Side-chain changes in a nanobody against a bacterial transcriptional regulator

The target is a transcriptional regulator from the Terrabacteria group, possibly a single domain of it: MRTNFDDGLPIFQQIAEMFEDDILTGVYNEEEEVISTTQFAITFQINPATAVKGIALLVNEGVLYKKIGLGMYVVAKGAKLIVMKKRRERLMTIFTS

The starting binder is a nanobody, numbered sequentially like the target: EVQLVESGGGLVQPGRSLTLSCAASGSISDKDTFGWYRQAPGKQRELVAAILSRLLNYADSVKGRFTISRDNAKNSIYLQMNSLRPEDTALYYCARFGPKPSDGNYWGQGTQVTVSS

This is the structural model for those sequences.
Amino acid sequence: MRTNFDDGLPIFQQIAEMFEDDILTGVYNEEEEVISTTQFAITFQINPATAVKGIALLVNEGVLYKKIGLGMYVVAKGAKLIVMKKRRERLMTIFTS
Amino acid sequence: EVQLVESGGGLVQPGRSLTLSCAASGSISDKDTFGWYRQAPGKQRELVAAILSRLLNYADSVKGRFTISRDNAKNSIYLQMNSLRPEDTALYYCARFGPKPSDGNYWGQGTQVTVSS
């Protein structure tokens, strides 16, 4: 039973976490293109702004970047380490706050 | 050169279950976007379910009754349809989507599902 878009975290956060998990597990490697926000919104029939917001979280953290000339987002060099560090820091915040 | 072949359709009574299968001619992965669509006579084609990696989405009309899944090792996408209703009667299509709208989209030929007494 999968109800990701029905119950749980905001959709834009679920999108960001999907890419993070896929980077950690090796589904995406450095410099690989991810689905465009437009294609994601069309195929999943979600608000385009929600798809943009999910991708933007990862761009702001340096995990994804926009490839010059084509407008596609790609996995940054060192993205896996950034995601690992972010998740480690989240655990440490739980213990110190 | 990507081909998608649906199977598992048929005539069933209301309240029963069917499992649709979609076999892809090439390898598939968690990076691939797939969907099940349906078209009833005289109606527009509509999304039933979509899958990308672990993300799932369903049409409101099938939520709680249908489940999409992917088996990368078998190059296959499935639609488990439970508690079938007459309004689920349609030609069901599997579709594969490229990363951009300008890339090719691939559709199967469809498998008929008929829910009737």

Every structure and binding outcome here is computed, and none has been measured.

Round 1 changes binder Asn57 to Pro and Gly98 to Arg. Predicted affinity falls, so the starting design remains the baseline. Proline lies against target Phe5 and Phe44 but cannot donate the hydrogen bond that asparagine makes to the Phe44 backbone. Arg98 keeps glycine's backbone bond to target Gln39. The lost bond may be the cost, although the two changes are not separated.

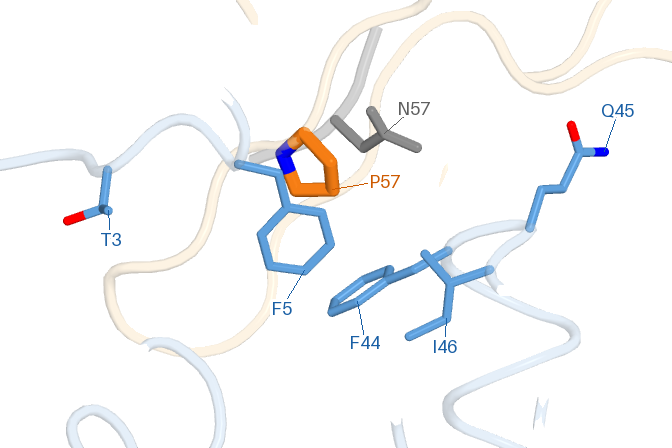
Binder Asn57 to Pro, with the old side chain gray, the new one orange and target residues, including Phe5 and Phe44, blue. These views use one predicted model apiece and draw its polar contacts as dashes; the text follows the consensus of the predictions, so the two can differ.

Round 2 changes Arg54 to Ile and Pro101 to Leu, and the modelled interaction gets weaker. Isoleucine touches target Met18 and Asp21 but gives up arginine's salt bridge to Asp21. Leu101 meets target Thr38 and Gln39 just as proline does, which makes the missing charge pair the likelier cause.

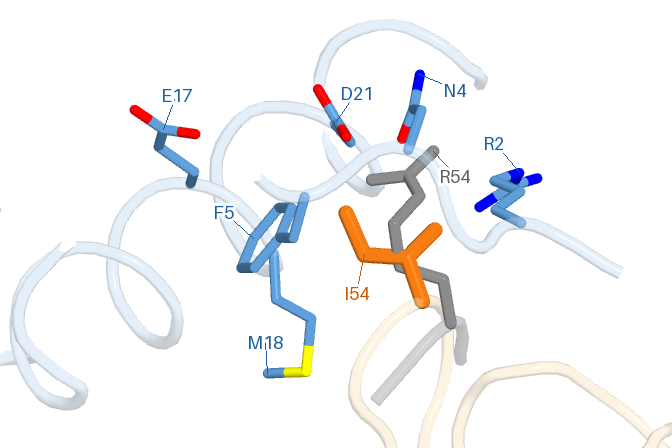
Binder Arg54 to Ile, near target Glu17, Met18 and Asp21.

In round 3, Gly98 to Phe leaves computed binding about the same and is not kept. The hydrogen bond to target Gln39 comes from the binder's backbone and survives, while the added ring finds no partner.

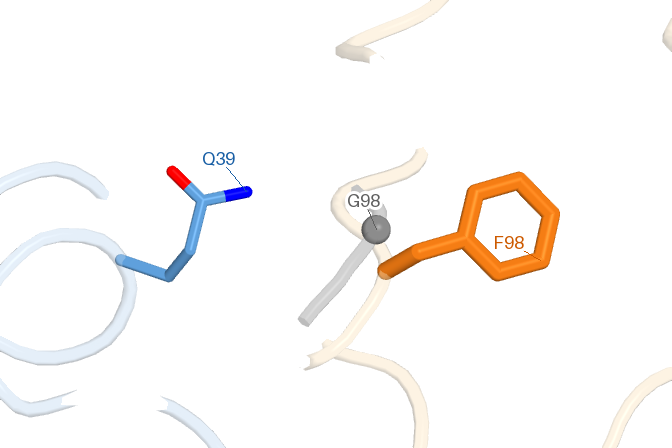
Binder Gly98 to Phe, beside target Gln39.

Round 4 changes Asn57 to Ile. Predicted affinity falls sharply. The variant cannot be placed reliably on the target, so its contacts are unknown. Isoleucine lacks the amide that bonds to target Phe44, and its branch close to the backbone may fit poorly here.

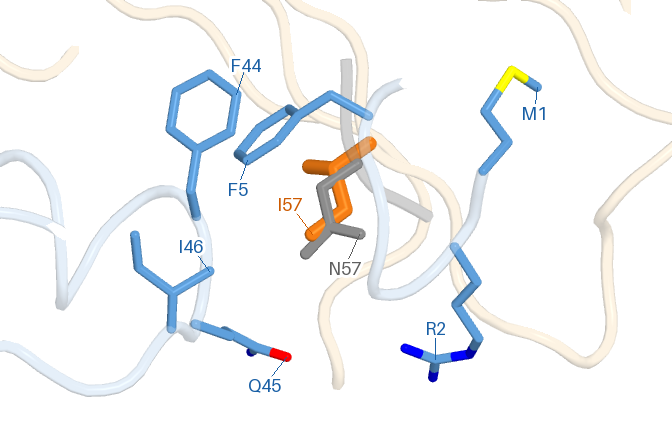
Binder Asn57 to Ile, with target Phe5, Phe44 and Gln45.

Round 5 combines Leu56 to Tyr with Pro99 to Lys. Computed binding goes up, and both changes enter the baseline. Lys99, in CDR3, retains proline's backbone bonds to target Ser36. It also lies along target Glu33 and Ile35 and hydrogen-bonds to the Glu33 backbone, a role suited to a long chain with a polar tip. Position 56 only grazes the target before and after, so the contacts point to lysine without proving it responsible.

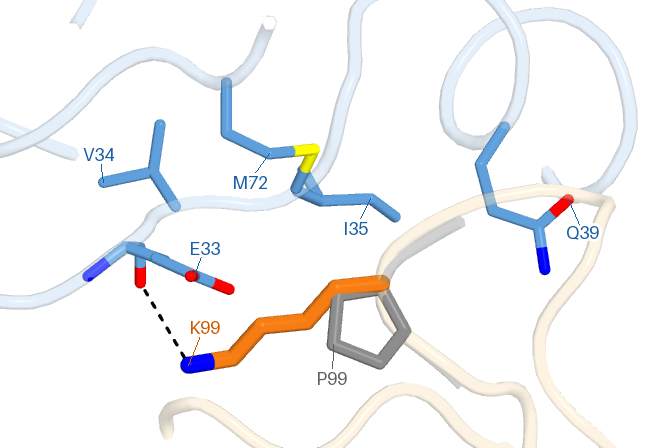
Binder Pro99 to Lys, alongside target Glu33, Val34 and Ile35.

With Ile51 to Met and Lys99 to Trp in round 6, the modelled interaction weakens. Tryptophan covers the target strand from Glu33 to Ile35, but the hydrogen bonds to Glu33 and Ser36 disappear. Either residue at binder position 51 hardly reaches target Phe44. Bulk along this strand seems a poor substitute for hydrogen bonding.

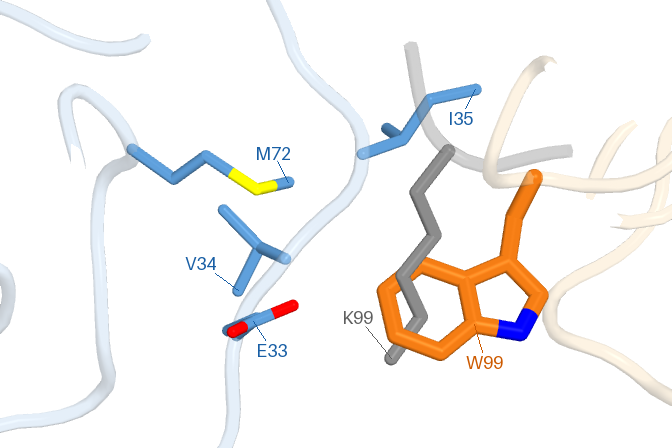
Binder Lys99 to Trp, with target Glu33, Val34, Ile35 and Met72.

Round 7 changes Asn105 to Val, and predicted affinity holds steady. Asparagine only brushes target Gln39 and valine makes no lasting contact, as expected of a position on the fringe of the interface. The baseline stands.

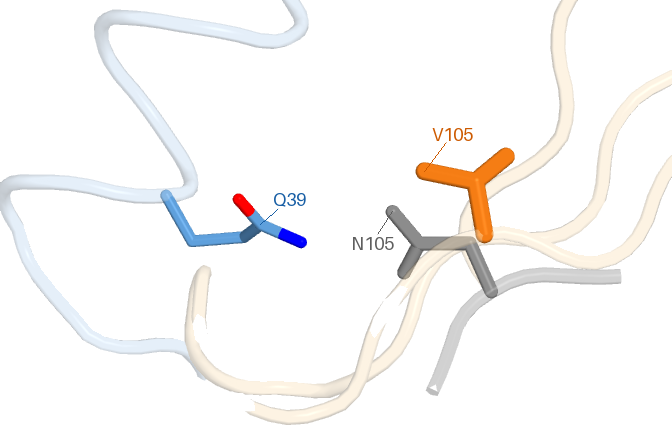
Binder Asn105 to Val, near target Gln39.

Round 8 changes Arg54 to Met. Computed binding goes down. Arginine rests on target Met18 and pairs with Asp21, whereas methionine merely touches Asp21. Both neutral replacements at this position lose the salt bridge, suggesting that this acidic spot on the target helix prefers a positive partner.

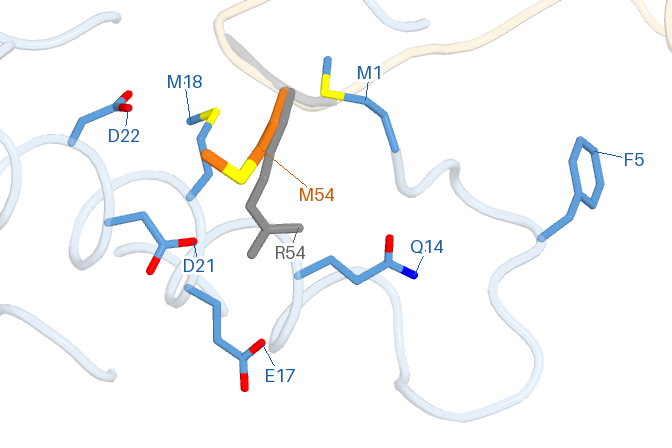
Binder Arg54 to Met, facing target Met18, Asp21 and Asp22.

Round 9 pairs Asp30 to Trp with Ser53 to Asp, and the modelled interaction becomes much weaker. No dependable pose emerges. In the baseline, Asp30 touches target Val27, while Ser53 sits against target Met18 and hydrogen-bonds to Asp22. An aspartate at 53 would plausibly repel that acid, although the bulky tryptophan could also be at fault.

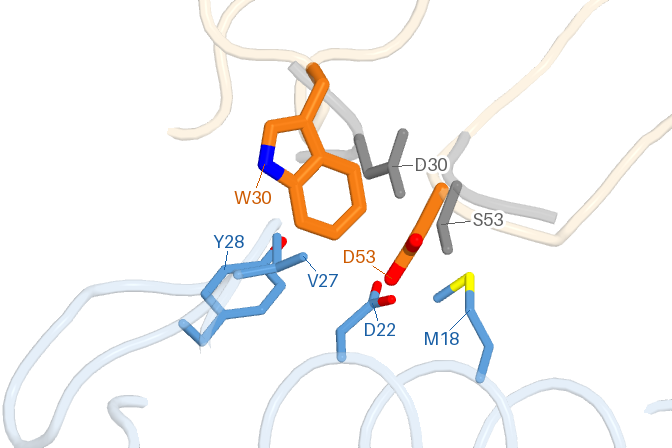
Binder Ser53 to Asp and Asp30 to Trp, laid onto the baseline pose, with target Met18, Asp22, Val27 and Tyr28.

In round 10, Tyr56 to Phe and Ala59 to Met make little difference to computed binding, and neither is retained. Phe56 gains packing and a backbone hydrogen bond with target Asn4, while Met59 loses alanine's faint contact with target Met1. The contacts do not explain why the added bond brings no benefit.

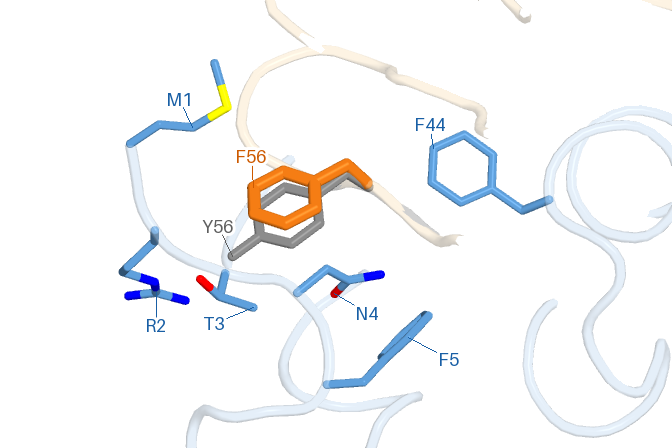
Binder Tyr56 to Phe, near target Thr3, Asn4 and Phe5.

Round 11 changes Thr33 to Val and Tyr56 to Thr. Predicted affinity rises, making this variant the baseline. Valine, in CDR1, replaces a hydroxyl with a methyl group, keeps the contact with target Thr43 and adds one with Ile35. Thr56, like tyrosine, only skims the target. Elsewhere, binder Asn57 settles against target Phe44 and binder Pro101 against target Ile42. A better nonpolar match at 33 is a reasonable reading, but neither change is tested alone.

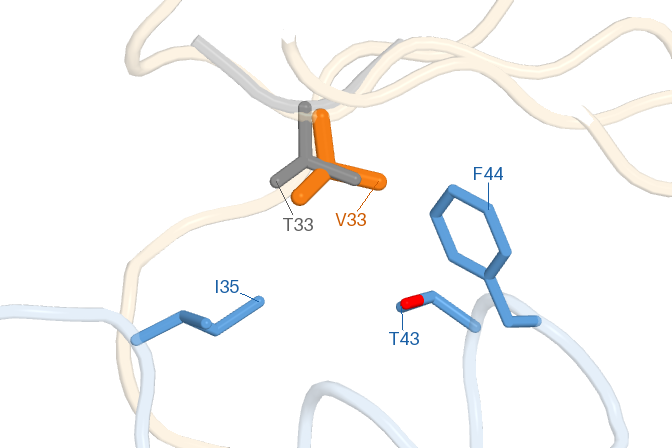
Binder Thr33 to Val, among target Ile35, Thr43 and Phe44.

Round 12 changes Pro101 to Thr, with essentially no effect on the modelled interaction. Threonine still meets target Thr38 and Gln39 but no longer reaches Ile42, so that contact appears dispensable. Proline stays.

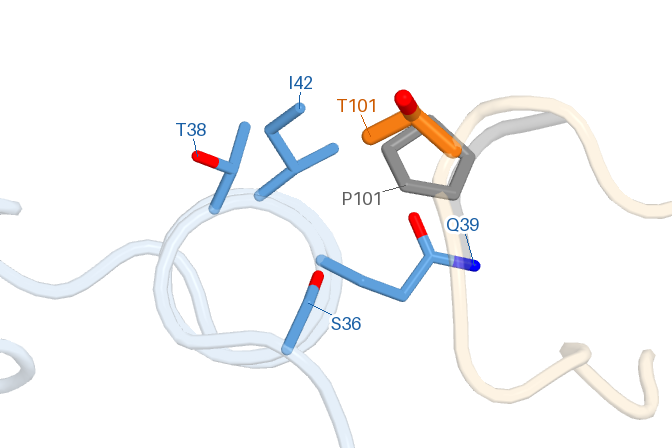
Binder Pro101 to Thr, with target Thr38, Gln39 and Ile42.

Round 13 introduces Ser53 to Lys and Asn57 to Leu. Computed binding goes down steeply. Lysine turns serine's hydrogen bond with target Asp22 into a salt bridge but loses contact with Met18. Leucine touches the target's first three residues and Phe44, while forfeiting the bond to the Phe44 backbone. Position 53 may have little room for a long side chain, but these mixed gains and losses do not account for so large a drop.

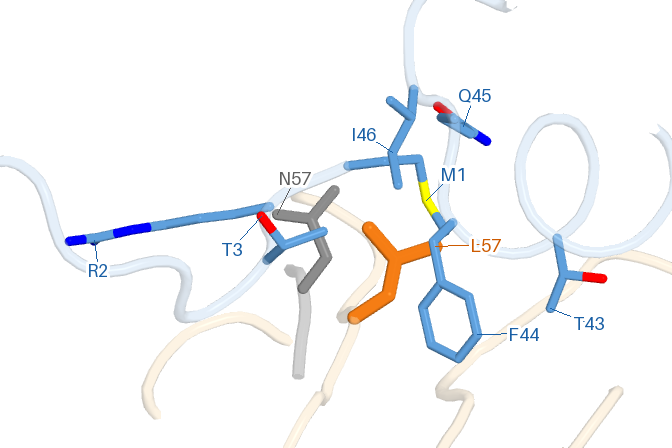
Binder Asn57 to Leu, with target Met1, Arg2, Thr3 and Phe44.

Round 14 changes Lys100 to Arg and Pro101 to Asn. Predicted affinity is roughly unchanged, and the baseline is kept. Arginine stays against target Met72 and adds a salt bridge to Glu33 and a backbone bond to Gln39. Asparagine largely gives up proline's packing against target Thr38, Gln39 and Ile42. The two effects may cancel, or both may be small.

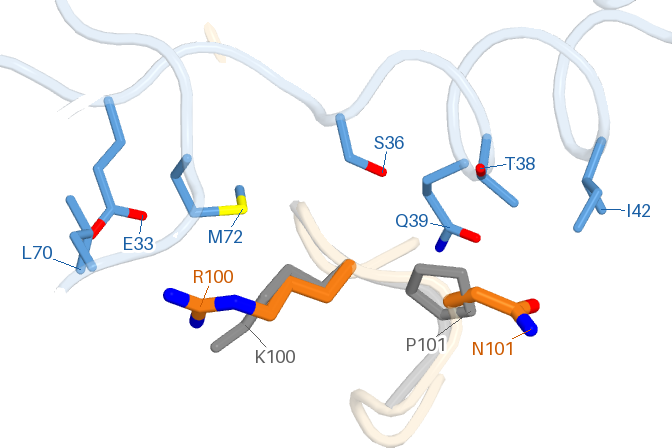
Binder Lys100 to Arg and Pro101 to Asn, with target Glu33, Thr38, Gln39 and Met72.

In round 15, Leu55 to Asn greatly weakens the modelled interaction. Leucine sits in a mostly hydrophobic patch formed by target Phe5, Gln14, Ile15, Met18 and Phe44, of which asparagine retains only Met18. Because the two side chains are similar in size, the likely problem is a polar amide where the target offers nonpolar packing.

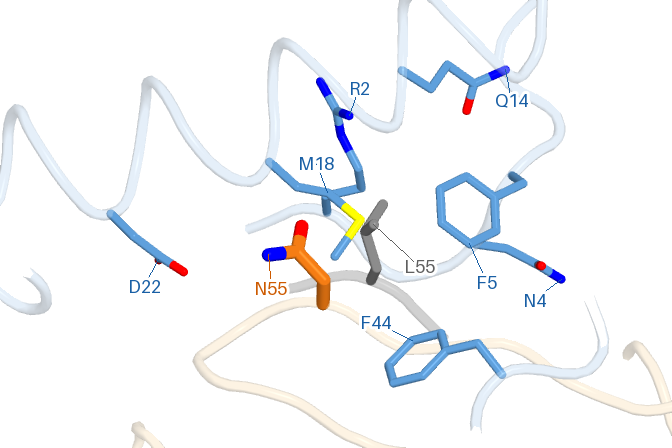
Binder Leu55 to Asn, among target Phe5, Gln14, Met18 and Phe44.

Round 16 changes Asn57 to Phe. Computed binding goes up, and the change is carried forward. The bond to the target Phe44 backbone is lost, but the ring spans target Arg2, Thr3, Phe44 and Gln45, and binder Thr56 now bonds through its backbone to target Asn4. A broad, flat ring apparently repays the lost bond in a way that isoleucine does not, so shape seems to matter as well as hydrophobicity.

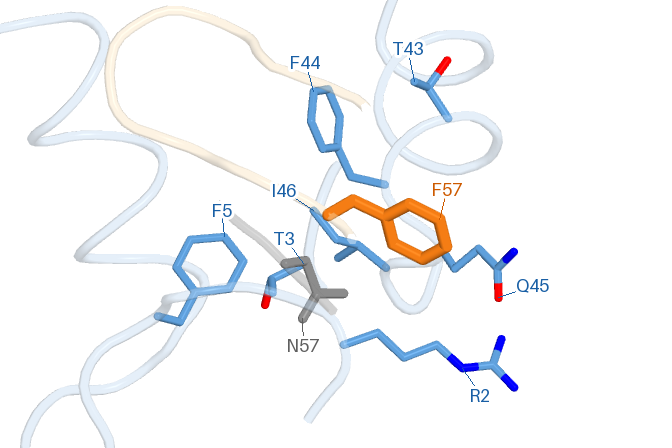
Binder Asn57 to Phe, with target Arg2, Thr3, Phe44 and Gln45.

Round 17 combines Ser53 to Gly with Leu55 to Asp, and predicted affinity falls a long way. The complex has no trustworthy pose. Glycine removes the hydroxyl that bonds to target Asp22, and aspartate would bring a charge among target Phe5, Met18, Phe40 and Phe44. Harm from the latter would agree with round 15, though either change may contribute.

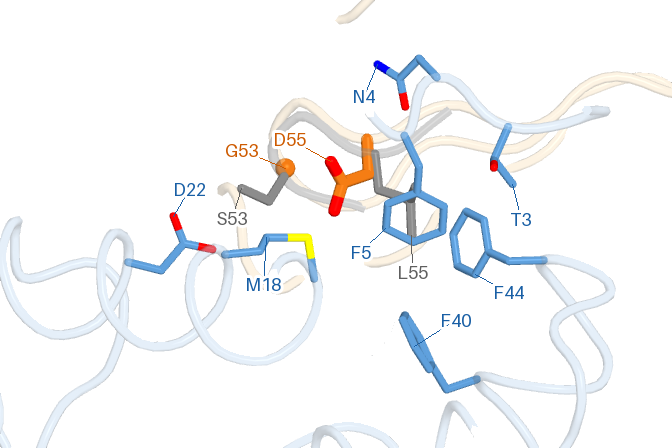
Binder Leu55 to Asp and Ser53 to Gly, laid onto the baseline pose, with target Phe5, Met18, Asp22, Phe40 and Phe44.

Round 18 changes Phe57 to Gln and Phe97 to Arg. The result is a far weaker modelled interaction. Glutamine hydrogen-bonds to the backbone of target Asn4 and Phe44 but loses the ring's contacts with Arg2, Thr3 and Gln45. Arg97 remains against target Thr43 and adds a hydrogen bond to it. The new polar bonds seem unable to make up for removing both rings.

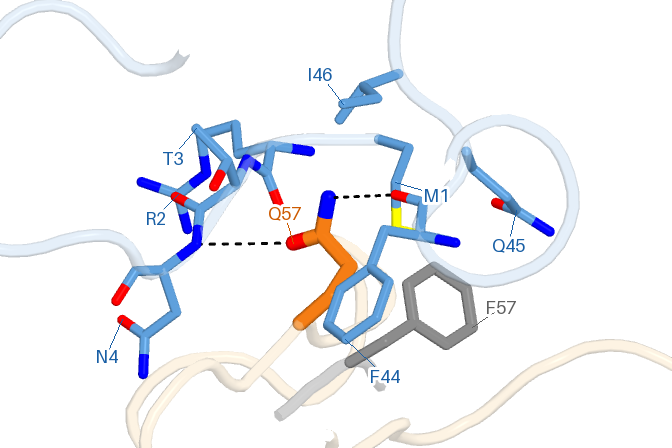
Binder Phe57 to Gln, near target Arg2, Thr3, Asn4 and Phe44.

Round 19 changes Phe57 to Asn and Gly98 to Pro, and computed binding goes down. Asparagine recovers its bond to the target Phe44 backbone and touches Phe5, but lets go of Arg2, Thr3 and Gln45. Pro98 preserves the backbone bond to target Gln39. The outcome fits a reversal of round 16, although proline's share is unknown.

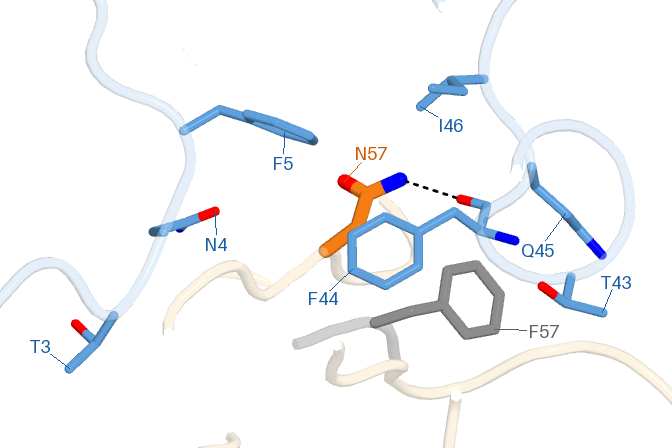
Binder Phe57 to Asn, with target Thr3, Phe5, Phe44 and Gln45.

The best design overall is that of round 16, whose predicted affinity is far above that of the start and whose interface is modelled with confidence. Its net changes are Thr33 to Val, Leu56 to Thr, Asn57 to Phe and Pro99 to Lys.

Its sequence is: EVQLVESGGGLVQPGRSLTLSCAASGSISDKDVFGWYRQAPGKQRELVAAILSRLTFYADSVKGRFTISRDNAKNSIYLQMNSLRPEDTALYYCARFGKKPSDGNYWGQGTQVTVSS

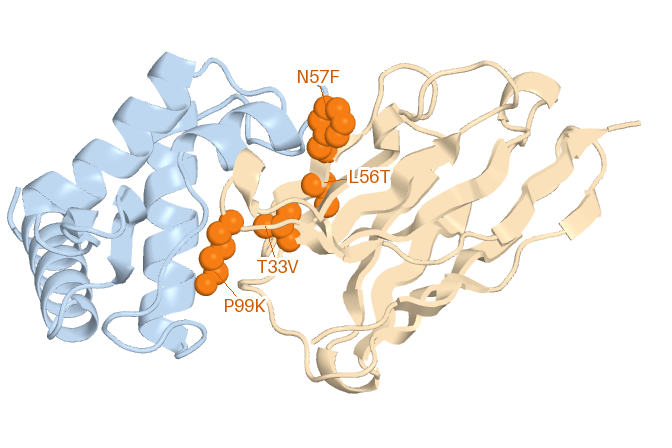
The whole final complex, with the target pale blue, the binder pale orange and side chains that differ from the start as orange spheres.

Against this target, the predictions favor an interface carried mainly by CDR2. Its center is nonpolar: binder Leu55, with the unvaried Leu52, covers target Met18, Phe40 and Phe44, and an aromatic ring at 57 links Phe44 to the target's N-terminal loop. Beside this patch, target Asp21 is best served by a positive side chain at binder position 54, and target Asp22 apparently by a small hydrogen-bond donor at 53. The predictions also favor Lys99 along the target strand at Glu33, Val33 near target Phe44, Thr56 by target Asn4 and Phe97 against target Thr43, although the evidence for these comes from paired changes.

The models argue against polar residues at binder position 55, neutral ones at 54 and isoleucine at 57. Less certainly, they disfavor either charge at 53, tryptophan at 99 and the other nonaromatic residues tried at 57. Binder positions 59, 98, 100, 101 and 105 tolerate some substitution, but no variant there raises predicted affinity.